# Changing the side chains of a minibinder against a DUF3788 family protein

The target was a DUF3788 family protein from unclassified Bacteroides.

Target sequence: MSENVFLSKDVNPTEELIKANLADNYAQLEEIRKFIDDTFGETLEEWKNYGEKIGWLLKKLYKKRNLFFITVCDGYFNVTFVFGDKAVDSIVDSEISPSLKTALMEARKYAEGRGLSIKVEDDIYLPDIKKLLQIKVNN

Starting binder: QLFENIDYQELLMALIIAINAKDYLDDVEENEGEGGDDDDDDDDIAKKKAIYKSEYHYLKRIIDKVLKEDDHQ

Backbone model:
């Protein structure tokens, strides 16, 4: 059951539609974008539709690396990171919220690492996301 | 059948992992012969490529089967 509001390949995610669907939490997306621009400089955003069951995903790219993936939902969005083992070690040693550390340690391990998905429905996890971005880039 | 009840969140994560692996493989192949940035080790790169290729292939097969949706031609 998809939470993604952008399922149809015939409806491109415009900034106006993103803002309308995120409502108050569009400000959180803008703060993340601003942090990335201020901290890392040149990055790219790519939207791609992965079929009607998955819908549109936004890829945030830095030097051809996927920093994270965003799924836009009704009133919130999910940020998903993929971390290798060195990044996981760094996260465990960091000031990241314990709930996120627990989620990461319980995540399914894939060969290239494990994923951490963060629901952004307020500003509580914004500081964590900023720290995770720095850890992702450094590893 | 076997994959009829795969959870959406598990499918989404598997897809994201597969995309991440594919993008890494594409990037490494485009930069072959120039060396990697920084402290790349050739043995580590070769191991990583082999692992990622195997996992990408496996995950892609599962994802394609589910998303292909066996529409029953």
């Amino acid at each position: 059951m998809s939470e993604n509001v952008f399922l149809s390949k015939d409806v491109n995610p415009t900034e106006e539609l993103i803002k309308a669907n995120l409502a108050d939490n569009y400000a959180q997306l803008e703060e993340i974008r601003k942090f990335i621009d201020d901290t890392f400089g040149e990055t790219l955003e790519e939207w791609k539709n992965y079929g009607e069951k998955i819908g549109w995903l936004l890829k945030k790219l830095y030097k051809k690396r996927n920093l994270f993936f965003i799924t836009v939902c009704d009133g919130y969005f999910n940020v998903t990171f993929v971390f290798g083992d060195k990044a996981v070690d760094s996260i465990v040693d960091s000031e990241i919220s314990p709930s996120l550390k627990t989620a990461l340690m319980e995540a399914r391990k894939y060969a290239e690492g494990r994923g951490l998905s963060i629901k952004v429905e307020d500003d509580i996890y914004l500081p964590d996301i900023k720290k995770l971005l720095q850890i992702k880039v450094n590893n | 059948q076997l994959f009829e009840n795969i959870d959406y969140q598990e499918l989404l994560m598997a897809l994201i992992i597969a995309i991440n692996a594919k993008d890494y493989l594409d990037d490494v192949e485009e930069n072959e012969g120039e060396g990697g940035d920084d402290d790349d080790d050739d043995d580590d790169i070769a191991k990583k490529k082999a692992i990622y290729k195997s996992e990408y292939h496996y995950l892609k097969r599962i994802i394609d089967k589910v998303l292909k949706e066996d529409d029953h031609q």

All structures were generated by a model, and the effects on binding were predicted from them rather than measured.

## H72S

With H72S, predicted binding was essentially unchanged. Position 72 sat at the far end of binder helix 2, where neither histidine nor serine made lasting contact with the target. The starting design remained the template, meaning the best design so far, on which the next variant was built.

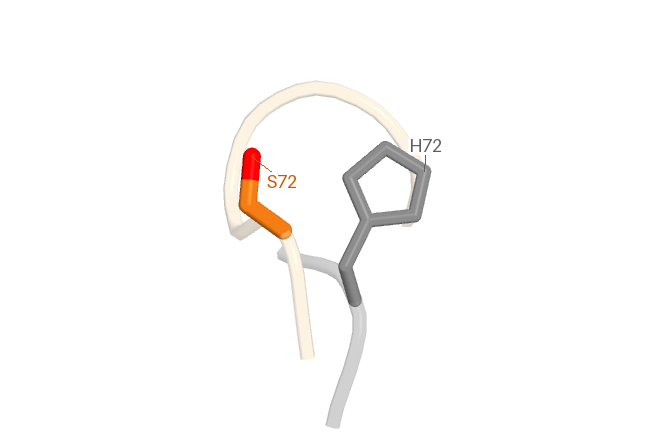
H72S, with the old binder laid onto the new model, the old side chain gray and the new one orange; target residues, blue in other close-ups, are too distant to appear. Here and below, any dashes link polar atoms that lie close in one sampled model; a bond that most other predictions lack is treated as absent in the text.

## D23S

D23S, in helix 1, also left predicted affinity about level. The aspartate had formed a salt bridge with target K59 and a hydrogen bond to target N66. Serine kept only the hydrogen bond, while binder N20 gained one to target K136. Either the salt bridge was worth little or new contacts offset its loss. The template kept D23.

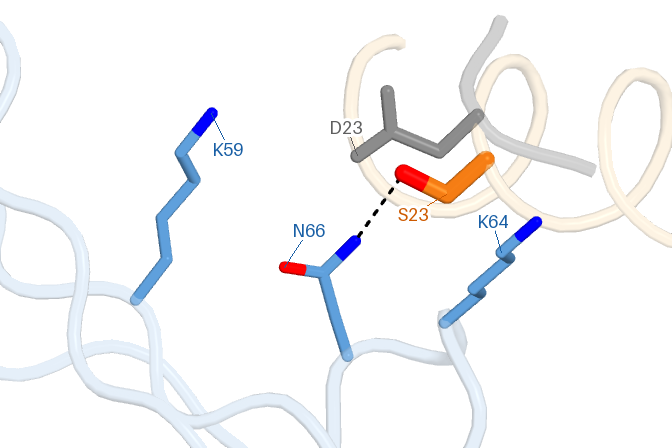
D23S with target K59, K64 and N66.

## N20K + E55Q

This variant was predicted to bind worse and was dropped. On helix 1, K20 added target F69 to the existing V82 contact, but brought a positive charge close to target K136. On helix 2, Q55 replaced an unfavorable charge pairing with target E112 by a hydrogen bond, yet lost the bond to the target's A111 backbone. Either change could have been responsible.

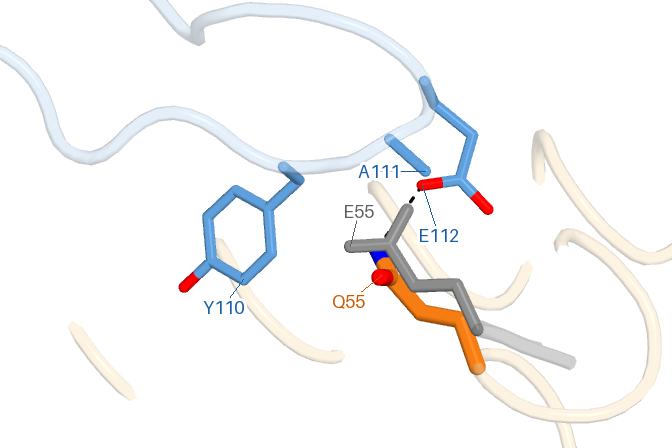
E55Q with target Y110, A111 and E112.

## Y8M + L59I

Computed binding went down with Y8M + L59I, so neither was kept. Binder Y8 had rested against M1 and S2 at the target's N terminus and hydrogen-bonded to S2. Methionine, which has no hydroxyl, lay against target K53 instead. On helix 2, isoleucine lost the contact that L59 had made with target Y110.

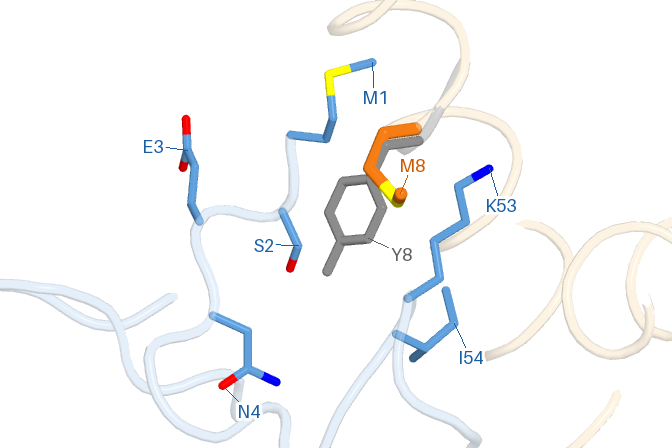
Y8M with target M1, S2, E3, N4, K53 and I54.

## A21R + I51F

Predicted affinity fell with this pair, and the template stayed as it was. Binder A21 had only grazed target E112, whereas arginine formed a salt bridge with it. However, binder I17 lost its contact with E112, and F51 did not keep isoleucine's marginal touch on target A111. A new salt bridge was evidently no guarantee of a better interface.

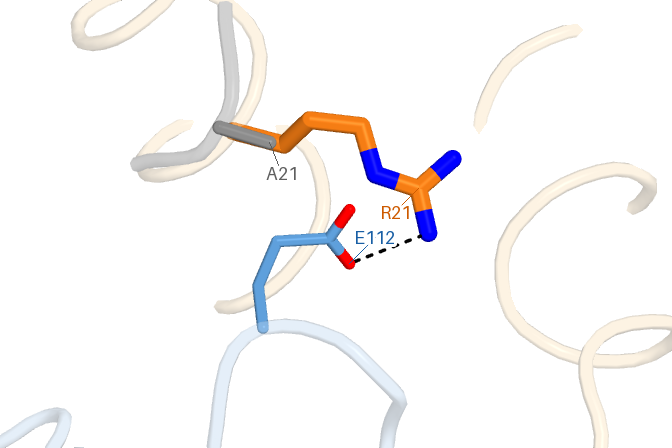
A21R with target E112.

## A21R + L59A

Pairing A21R with L59A sharply reduced predicted binding, and the variant was discarded. The binder could not be placed reliably on the target, so there were no new contacts to interpret. The milder drop with A21R + I51F suggests that shortening L59, which had touched target Y110, added to the damage.

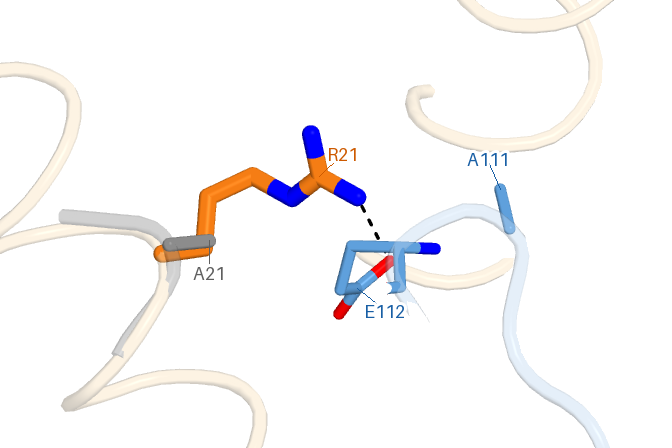
A21R with target A111 and E112.

## N20L + E69L

N20L + E69L was predicted to bind more tightly and became the template. Binder N20 had touched only target V82, while leucine also reached target N66 and F69. A nonpolar side chain plausibly suited the hydrophobic strand surface at F69 and V82 better than an amide did. Position 69 of the binder had no lasting target contact before or after, making N20L the likelier contributor, though it was not tested alone.

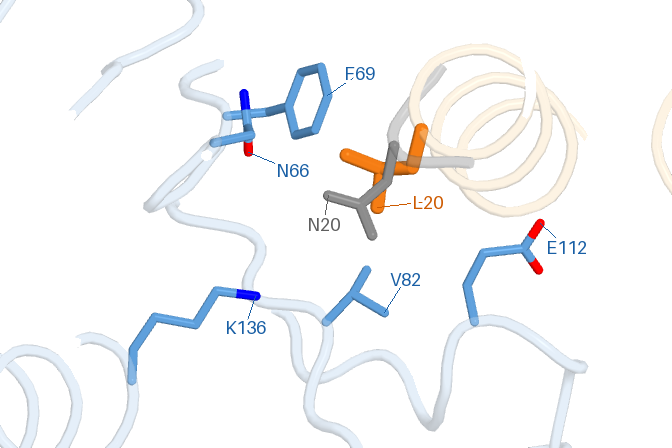
N20L with target N66, F69, V82, E112 and K136.

## M13L + E55V

Predicted affinity fell steeply with M13L + E55V, and both were rejected. Binder M13 had lain across target T80 and G115; the branched leucine kept G115 but exchanged T80 for Y110. V55 touched only target E112, giving up the glutamate's contacts with Y110 and A111, including the backbone hydrogen bond. Both losses may have mattered.

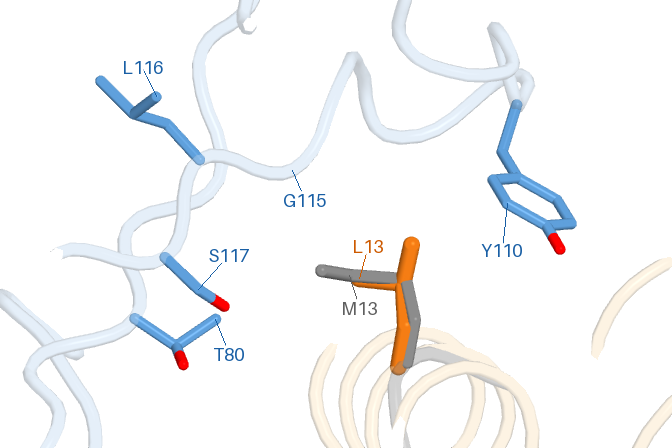
M13L with target T80, Y110, G115, L116 and S117.

## I16F + D27S

These helix 1 changes made little difference to computed binding and were not carried forward. F16 retained isoleucine's contacts with target F69 and T80 and extended to L57, so there appeared to be room for a ring. S27 lost the aspartate's salt bridge with target K64. The effects may both have been small, or they may have cancelled.

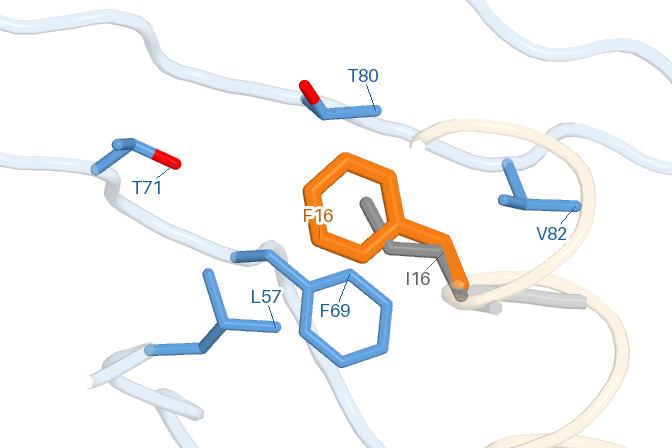
I16F with target L57, F69, T71, T80 and V82.

## L15D + I16V

The L15D + I16V variant was predicted to bind more weakly and was set aside. D15 still touched target I54 but no longer Y50, and the smaller V16 reached target F69 but not T80. Besides thinning the nonpolar interface, the pair put a carboxylate against a hydrophobic side chain, where shedding its water was probably costly.

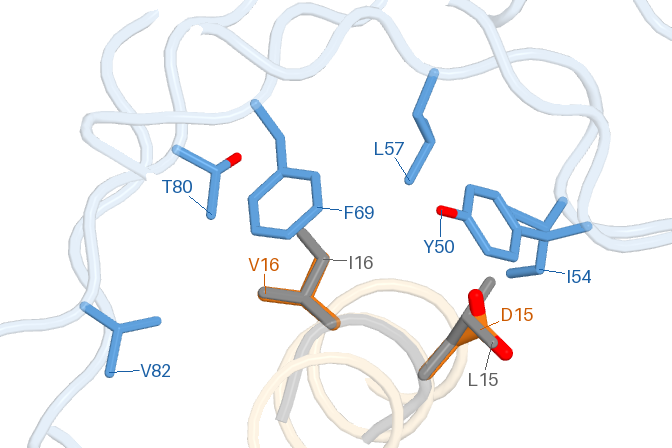
L15D and I16V with target Y50, I54, L57, F69, T80 and V82.

## A14Y

Predicted binding was improved by A14Y alone, and it entered the template. Alanine at this helix 1 position had made no lasting target contact, but tyrosine reached Y110 in a target loop. Binder M13 also picked up Y110, while binder L59 lost it. The gain most likely came from covering the target's ring with a broad aromatic side chain.

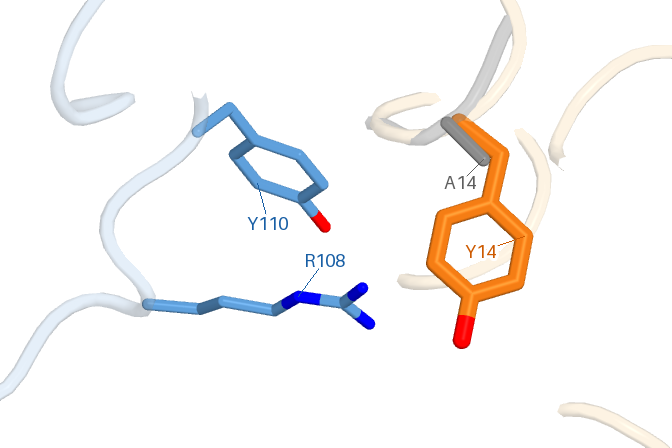
A14Y with target R108 and Y110.

## Y8F + E55H

With Y8F + E55H, computed binding went down, leaving the template in place. F8 kept tyrosine's contacts with target M1 and S2 and added I54, so little was visibly lost there. H55 hydrogen-bonded to target E112 but, like glutamine earlier, lost the bond to the A111 backbone. That made position 55 the more plausible cause, although the pair could not settle it.

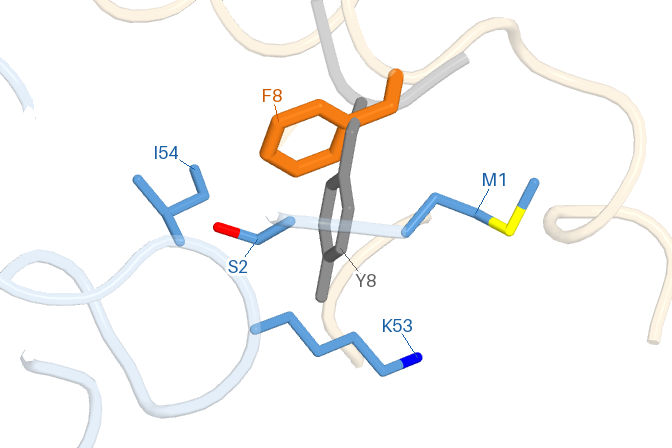
Y8F with target M1, S2, K53 and I54.

## I17M + L67Q

Predicted affinity rose with I17M + L67Q, and both changes were carried forward. M17 met the same target residues as isoleucine (V82, Y110 and E112), perhaps fitting them better with its flexible chain. On helix 2, Q67 traded leucine's contacts with target K53 and I54 for a hydrogen bond to the backbone of target Y50.

Elsewhere, binder Y8 and Q9 gained hydrogen bonds to target N4 and E3, respectively, and binder L15 reached target L57. The benefit could not be assigned to either change alone.

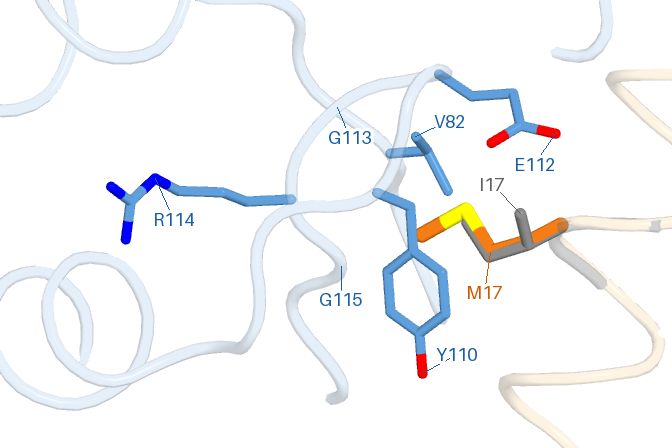
I17M with target V82, Y110, E112, G113, R114 and G115.

## L15A + Y24W

This variant was predicted to bind about as well as the template and was not adopted. A15 kept target I54 but lost Y50 and L57, while neither aromatic residue at binder position 24 engaged the target. New hydrogen bonds from binder V66 and Q67 to target K53 may have compensated. The tolerance of alanine suggests that L15D + I16V suffered from the charge or the valine more than from losing leucine.

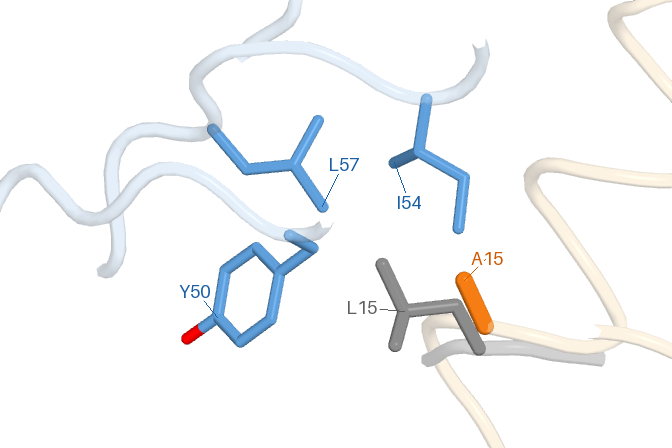
L15A with target Y50, I54 and L57.

## Y52R

Computed binding held roughly steady with Y52R, so tyrosine stayed. On helix 2, Y52 had leaned on target A111 and E112. Arginine kept the A111 contact and hydrogen-bonded to its backbone, but formed no salt bridge with E112 despite the opposite charge. It looked like an even trade.

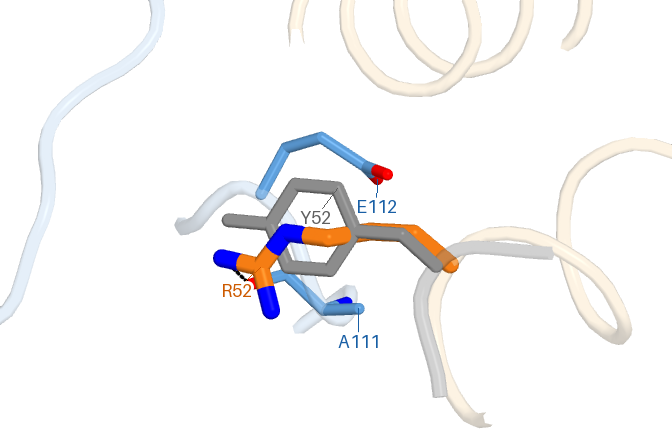
Y52R with target A111 and E112.

## Y52F + E55A

Y52F + E55A was predicted to bind much more weakly and was rejected. F52 touched target A111 but no longer E112. A55 lost all lasting contact with the target, including the hydrogen bond to the A111 backbone. As in the other variants lacking E55, relieving its repulsion with target E112 apparently did not make up for what was lost.

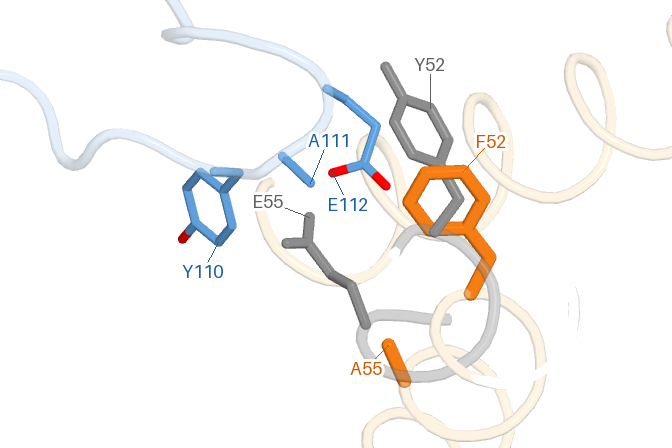
Y52F and E55A with target Y110, A111 and E112.

## I16L + A21H

Predicted binding was greatly reduced by I16L + A21H, and neither was kept. In the template, I16 sat against target F69 and T80, and the backbone of A21 hydrogen-bonded to target E112. The variant's modelled complex was too uncertain for contacts to explain the drop. Crowding at position 21 would fit the arginine variants too, but leucine's different branching could also have contributed.

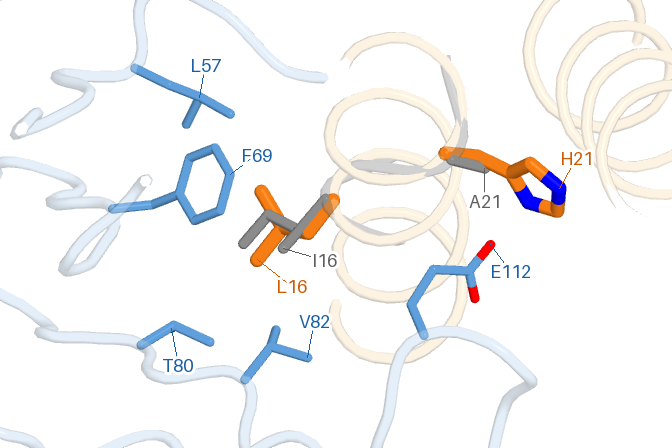
I16L and A21H with target L57, F69, T80, V82 and E112.

## The final design and what the predictions favored

The best design carried A14Y + I17M + N20L + L67Q + E69L. It was predicted to bind far better than the starting binder, with a confidently modelled interface.

Final binder: QLFENIDYQELLMYLIMAILAKDYLDDVEENEGEGGDDDDDDDDIAKKKAIYKSEYHYLKRIIDKVQKLDDHQ

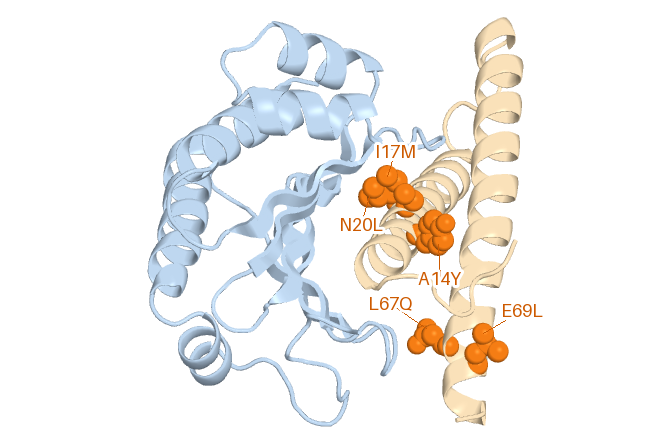
The whole final complex, with the target pale blue, the binder pale orange and the side chains that differ from the start as orange spheres.

The predictions favored a nonpolar face on binder helix 1 against the target's strands at L57, F69, T80 and V82. Binder L12, M13, I16, M17, I19 and L20 formed its core. Beside them, an aromatic side chain at position 14 reached target Y110, and this tyrosine was the only gain traced to a single change. Alanine at 15 and phenylalanine at 16 were tolerated in the pairs tested.

Around that face, the favored design used hydrogen-bonding side chains: binder Y8 and Q9 at the target's N terminus, Q67 at the target's Y50 backbone, and E55 at its A111 backbone. Every variant that replaced E55 was predicted to bind worse, although each carried a second change. Binder positions 23, 52 and 72 accepted the replacements tried.

With the same caution about paired changes, the predictions argued against charged residues at binder positions 15 and 20, bulky ones at 21, and replacing Y8, M13 or L59. Overall, they favored nonpolar coverage and hydrogen bonds to the target's backbone over added salt bridges.